Q: How can a binder grip a site that mixes exposed backbone and small polar side chains, which need hydrogen-bond partners, with nonpolar patches? The target is a flavin reductase family protein from Acetobacter tropicalis, and the binder is a nanobody.

Target: MTTLTSDAFRHAMSHFATGVAVVTARGEDGEQGATISALSSVSLDPLMLLICLNRKSSTCRAIEQSGRFGVSILRQSQGAVALHFAGPAKDKQFDDYCVRQEDGLFFVCDALVQIGVEVV

Starting nanobody: QVQLVESGGGLVQAGGSLKVSCAASGRTSEVVLYAWFRQAPGKEREFVSGILWEGLAYYADSVKGRFTISRDNTKNTVSLQMDSLKPEDTAVYYCAAGLDPEIQFDDEDNYDYWGQGTQVTVSS

Predicted starting complex, target first:
Amino acid sequence: MTTLTSDAFRHAMSHFATGVAVVTARGEDGEQGATISALSSVSLDPLMLLICLNRKSSTCRAIEQSGRFGVSILRQSQGAVALHFAGPAKDKQFDDYCVRQEDGLFFVCDALVQIGVEVV
Amino acid sequence: QVQLVESGGGLVQAGGSLKVSCAASGRTSEVVLYAWFRQAPGKEREFVSGILWEGLAYYADSVKGRFTISRDNTKNTVSLQMDSLKPEDTAVYYCAAGLDPEIQFDDEDNYDYWGQGTQVTVSS
């Protein structure tokens, strides 16, 4: 993901204009994930995006611990997935919803766009 | 700032139906989600239903299948249709609006603005 062209990045971000995304990260307490309503392109050189998370959220903590996160821009058909990751933390589960990569990143299955991100 | 005004509360017999509405005004373009909470006498306020976008709705288990939340963006209103009402549904119903981009439907801290509430009373 760190080798995206600016055109590919612009196309990926254009899919978010009216949608929701799920942010995922693995921290010391395991896999975390949260539905977000805001995702912004900040720069095309270098490629940068912005997400905003509650400072007390377990997903924010996992990102702080790992320095990396996944962004899954959802398809319009994936409303149930969006609701799942917007629900109570105790009810969240990942095995049925996510695919995992060898580098430790993971993403919502069949999402429209999946982006690996390093915190700067 | 966002202002929320609930209406439509009242007295209804068990098994009946009632619709409560929430009129939103002010800087509503920044609102990410709306929700209904309720507080019965002597109890803590609890989540009832929330809505993100026109079709993404979440419901507490106690109201699932009986209540329907809907949103009218042209009128800036959020409505809760309550069917098959039970005495346990008696409460003050509050409309809430949240601006936080990290979505957590059932968490009161996710909501920045609250209405004054409308009383719903279900008689047995």

A: The starting design relies mostly on CDR3. Its Pro101, Ile103 and Phe105 form backbone-to-backbone hydrogen bonds with target Ser37, Thr35 and Ala86, respectively, while CDR2 rests against the target helix carrying Leu83. Numbering is sequential along each chain, not by an antibody scheme. All structures and binding changes here are computed, not measured.

Q: What happens to binding when the nanobody takes Ile103 to Asp, Gln104 to Glu and Asp106 to Leu?

A: It is predicted to fall sharply, so the start remains the parent, the design each mutant is built on and compared with. Ile103 normally lies against target Thr35 and Ala86, where burying a charge could be costly, but the mutant has no reliable pose to confirm that.

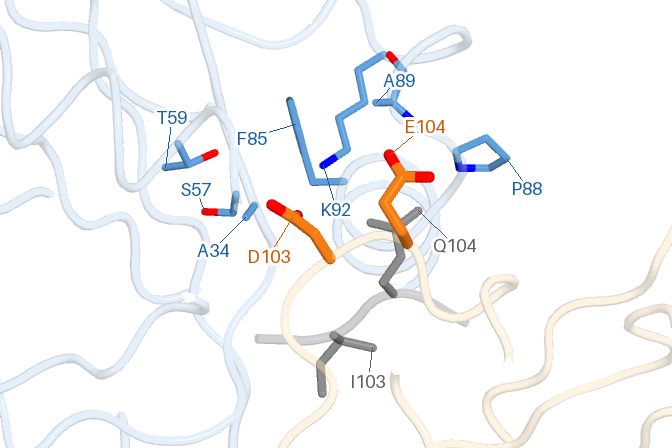
Ile103 to Asp and Gln104 to Glu are overlaid on the parent's pose near target Ala34 and Phe85, with old side chains gray, new ones orange and target residues blue. Dashes in these pictures mark polar contacts in a single prediction; the text goes by what most predictions agree on, which may be fewer bonds.

Q: What would you expect from Val32 to Pro, Gln104 to Asn and Asn110 to Gln?

A: Expect roughly unchanged binding, and the parent stays. The shorter Asn104 gives up a hydrogen bond to the backbone of target Gly87, and binder Trp53 leaves target Thr18. Pro32 and Gln110 only graze the target. The lost contacts seem dispensable, unless something offsets them.

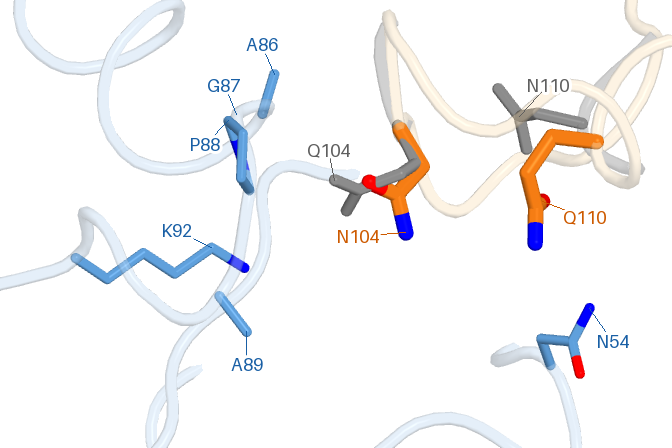
Gln104 to Asn and Asn110 to Gln appear with target Asn54, Ala86 and Gly87.

Q: Does the mutant with Trp53 to Leu, Pro101 to Tyr and Ile103 to Met gain or lose affinity?

A: It loses predicted affinity and is dropped. Tyr101 adds contact with target Ala38 but keeps only part of the hydrogen bonding to Ser37. Met103 trades target Ala86 for Ser37, and Leu53 lacks tryptophan's contact with target Thr18. The longer CDR3 side chains may fit less neatly.

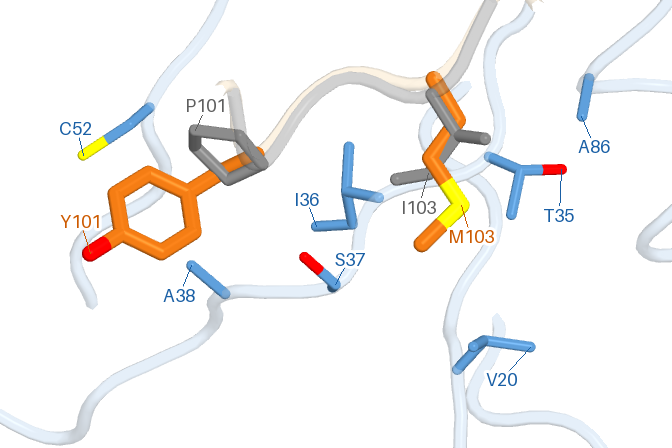
Ile103 to Met and Pro101 to Tyr appear with target Thr35, Ser37 and Ala38.

Q: What happens with Val32 to Ile, Pro101 to Thr and Gln104 to His?

A: Predicted binding goes up, and this becomes the parent. Thr101 keeps the backbone pairing with target Ser37 and nestles against Ala38. His104 exchanges the bond to target Gly87 for light contacts that include Ser57 and Lys92, while binder Tyr58 now meets Gly87. Ile32, like valine, just skims target Ser37. No single mutation can take the credit.

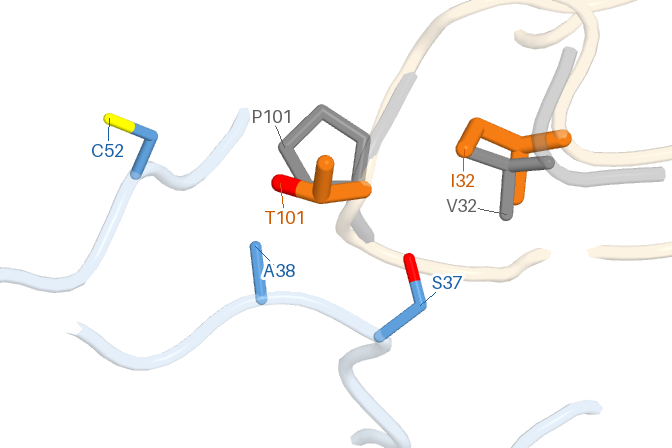
Pro101 to Thr and Val32 to Ile appear with target Ser37, Ala38 and Cys52.

Q: What would you expect from Asp106 to Met alone?

A: Expect stronger binding, so Met106 is carried forward. Both side chains lie against target Pro88, but a flexible, nonpolar methionine probably suits that hydrocarbon ring better than a carboxylate, which prefers water. The gain comes even though binder Tyr58 loses a contact with the same proline.

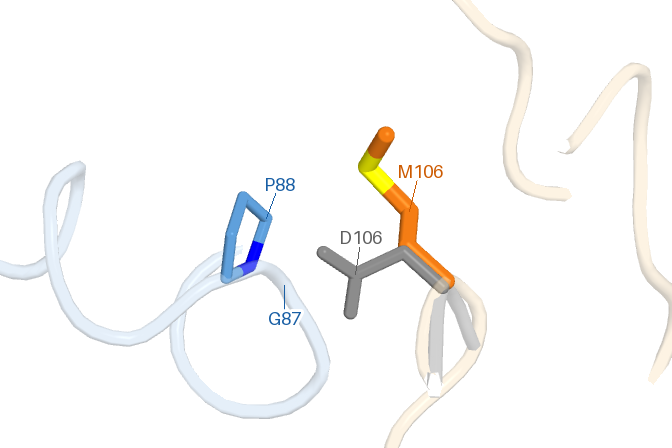
Asp106 to Met appears beside target Gly87 and Pro88.

Q: Is affinity gained or lost with Asp100 to Lys, Thr101 to Ala and Glu102 to Arg?

A: A large loss is predicted, and the parent stays. In the parent, Asp100 hydrogen-bonds to target Asn54, Thr101 to the backbone of target Cys52, and Glu102 to target Ser57 and the Asn54 backbone. Long cations cannot replace carboxylates as acceptors, and alanine has no hydroxyl. That explanation is an inference, since the mutant cannot be placed with confidence.

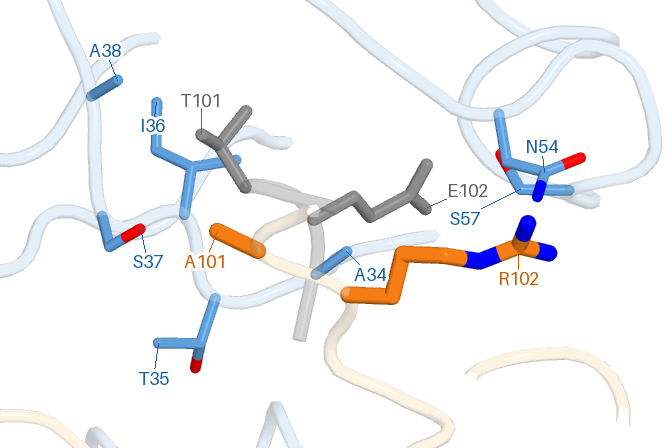
Glu102 to Arg and Thr101 to Ala are overlaid on the parent's pose near target Ser37, Asn54 and Ser57.

Q: What happens with Ile32 to Leu, Asp100 to Thr and Phe105 to Tyr?

A: Modelled binding drops steeply, so none is kept. Tyr105 still covers target Leu83 and Ala86 and reaches Gly87, but its backbone bond to Ala86 is gone. Perhaps the added hydroxyl shifts the loop. Thr100 also loses the bond to target Asn54, and binder Tyr58 leaves Gly87, so the cause may be shared.

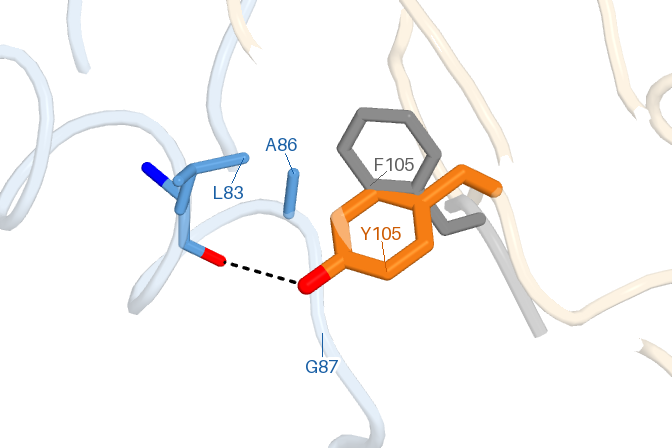
Phe105 to Tyr appears with target Leu83, Ala86 and Gly87.

Q: What would you expect from Leu52 to Phe, Tyr58 to Leu and Glu102 to Asp?

A: Expect much weaker binding, with no dependable pose and no change of parent. Aspartate keeps the charge of Glu102 but is a carbon shorter, so it may not reach target Asn54 and Ser57. Removing the Tyr58 ring from target Leu83 and Gly87, or adding bulk near target Val20 with Phe52, could also matter.

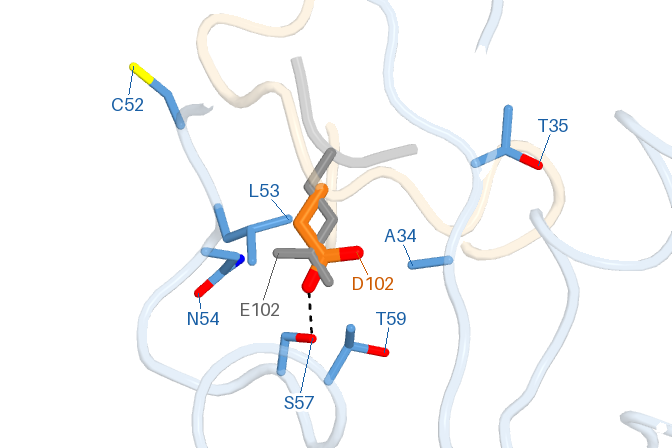
Glu102 to Asp appears with target Ala34, Leu53, Asn54 and Ser57.

Q: Do Glu54 to Gln, Asp100 to Asn and Ile103 to Val raise or lower affinity?

A: They lower predicted affinity and are discarded. Val103 preserves isoleucine's contacts with target Thr35 and Ala86, and binder Gln54 even gains a hydrogen bond to the backbone of target Gly19. However, Asn100 merely brushes target Asn54, and binder Tyr58 loses target Gly87. Those losses may outweigh the new bond.

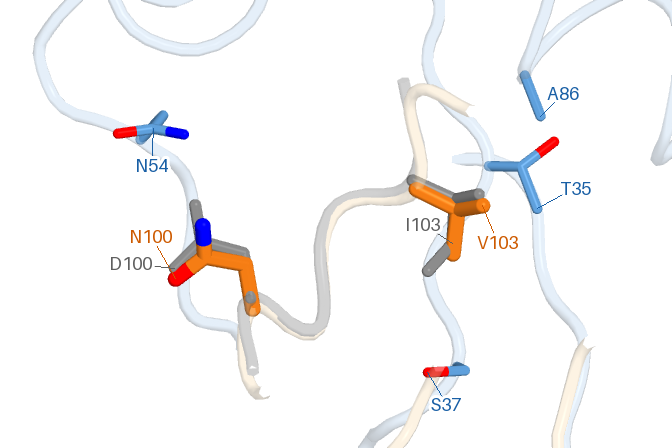
Ile103 to Val and Asp100 to Asn appear with target Thr35, Asn54 and Ala86.

Q: What happens to binding with just His104 to Leu?

A: It is predicted to go far down, so histidine stays. His104 only lightly touches target Ala34, Ser57, Ala86 and Lys92, whereas leucine skims Ala86 and Gly87. Elsewhere, binder Ile103 gains target Ile36 and binder Tyr58 loses Gly87. A flat, polar ring may suit these partly polar surroundings better, though such faint contacts hardly explain the size of the effect.

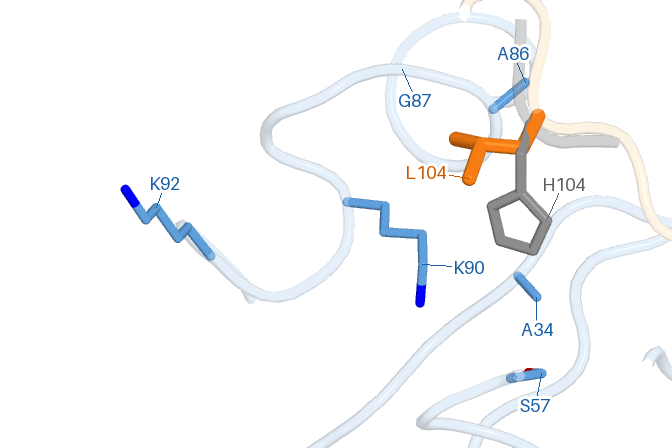
His104 to Leu appears with target Ala34, Ser57, Ala86 and Lys92.

Q: What would you expect from Glu30 to Asp, Trp53 to Gly and Gly55 to Asp?

A: Expect stronger binding, and all three pass into the parent. By now Trp53 only grazes target Ser37, and none of the new residues makes a lasting contact. Shedding a bulky, little-used ring might help the loops settle, but the contacts do not explain the gain.

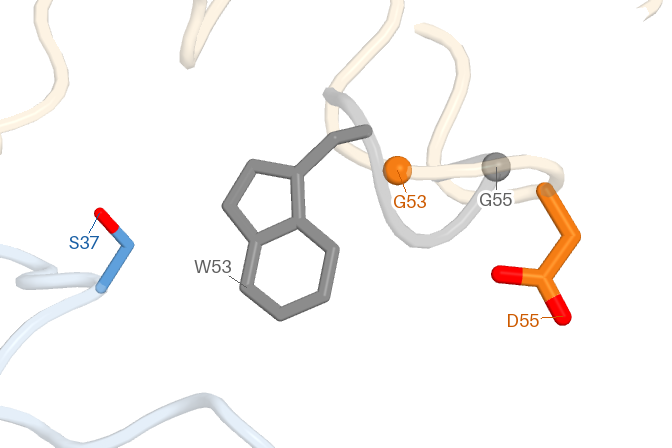
Trp53 to Gly and Gly55 to Asp appear with target Ser37.

Q: Does Thr101 to Gly gain or lose affinity?

A: It loses a great deal of computed affinity, so threonine stays. Glycine still pairs with the backbone of target Ser37, but the packing against Ala38 and the bond to Cys52 vanish. Binder Tyr58 also leaves target Leu83 and Gly87, and new contacts with target Ser37 and Lys90 do not compensate. A side chain here probably both fills space and restrains the loop.

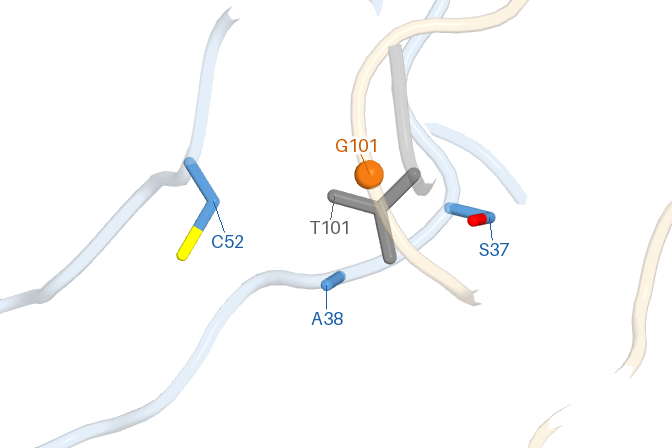
Thr101 to Gly appears with target Ser37, Ala38 and Cys52.

Q: What happens with Thr101 to Asn, Glu102 to Leu and Ile103 to Tyr?

A: Predicted binding falls heavily, and the parent stands. No trustworthy pose emerges, so only the parent's contacts offer clues. A leucine side chain cannot hydrogen-bond to target Asn54 or Ser57, and tyrosine may be too large for the space by target Thr35 and Ala86.

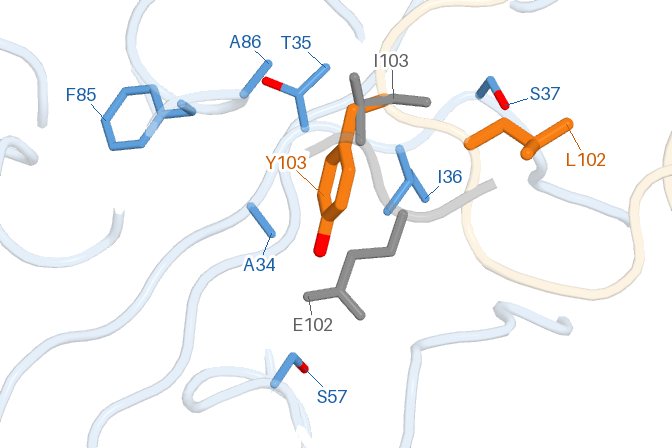
Glu102 to Leu and Ile103 to Tyr appear with target Thr35, Ser57 and Ala86.

Q: What would you expect from Tyr58 to Phe, Asp100 to Asn and Ile103 to Ser?

A: Expect far weaker binding, so these are left behind. Asp100 only brushes target Asn54 in this parent, while Ile103 sits against target Thr35 and Ala86. Small, polar serine could leave that space unfilled, but the pose is uncertain and the mutations cannot be separated.

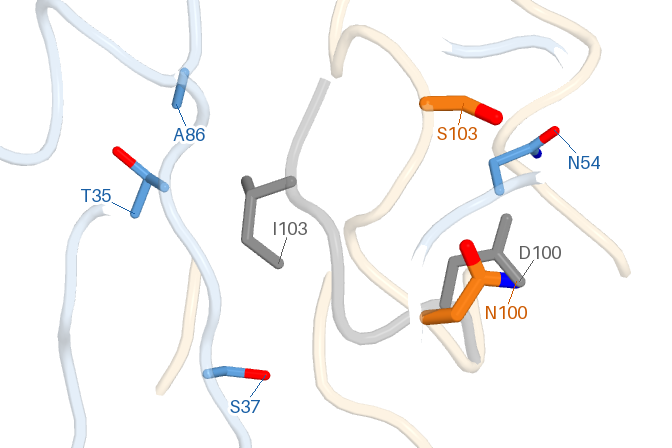
Ile103 to Ser and Asp100 to Asn are overlaid on the parent's pose near target Thr35, Asn54 and Ala86.

Q: Is affinity gained or lost with Tyr58 to Phe, His104 to Ala and Phe105 to Leu?

A: The prediction is a large loss, and the parent is retained. Phe58 keeps target Leu83 but loses Gly87. Ala104 grazes only target Ala86, and Leu105 holds its backbone bond to Ala86 but no longer reaches Leu83. Together, the smaller side chains seem to cover too little surface.

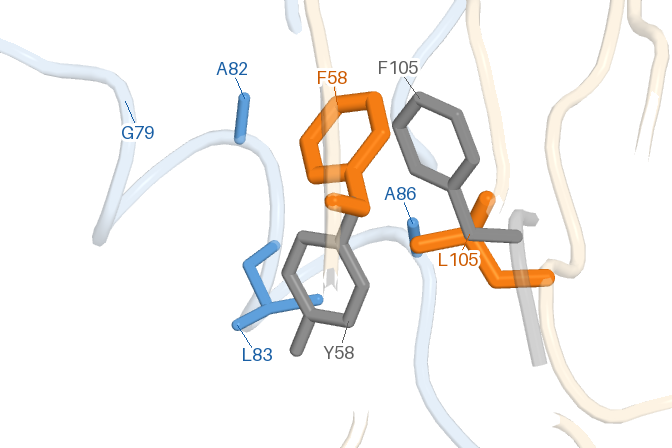
Tyr58 to Phe and Phe105 to Leu appear near target Leu83 and Ala86, with the parent overlaid on the mutant's pose.

Q: Which design comes out best overall?

A: The current parent, which is predicted to bind far better than the start and has a confidently modelled interface. It carries Glu30 to Asp, Val32 to Ile, Trp53 to Gly, Gly55 to Asp, Pro101 to Thr, Gln104 to His and Asp106 to Met.

Final nanobody: QVQLVESGGGLVQAGGSLKVSCAASGRTSDVILYAWFRQAPGKEREFVSGILGEDLAYYADSVKGRFTISRDNTKNTVSLQMDSLKPEDTAVYYCAAGLDTEIHFMDEDNYDYWGQGTQVTVSS

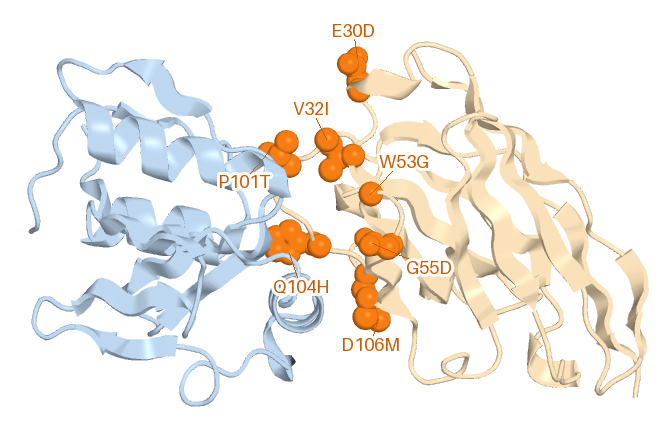
The whole final complex shows the target in pale blue and the binder in pale orange, with side chains that differ from the start as orange spheres.

Q: What does this target want from a binder?

A: The predictions favor a CDR3 whose backbone at 101, 103 and 105 pairs with target Ser37, Thr35 and Ala86. Single mutations give the clearest side-chain preferences: compact, hydrogen-bonding threonine over glycine at 101, histidine's polar ring over leucine at 104, and nonpolar methionine over aspartate at 106, against target Pro88.

Less directly, combined mutations favor the long carboxylate of Glu102 for target Asn54 and Ser57, branched, nonpolar Ile103 for target Thr35 and Ala86, and the aromatic rings of Phe105 and Tyr58 on target Leu83. They also favor keeping Asp100, whereas Trp53 appears dispensable. The changes to avoid are reversing the loop's negative charges, shortening Glu102, putting polar or bulky residues at 103, and trimming the rings around the target helix.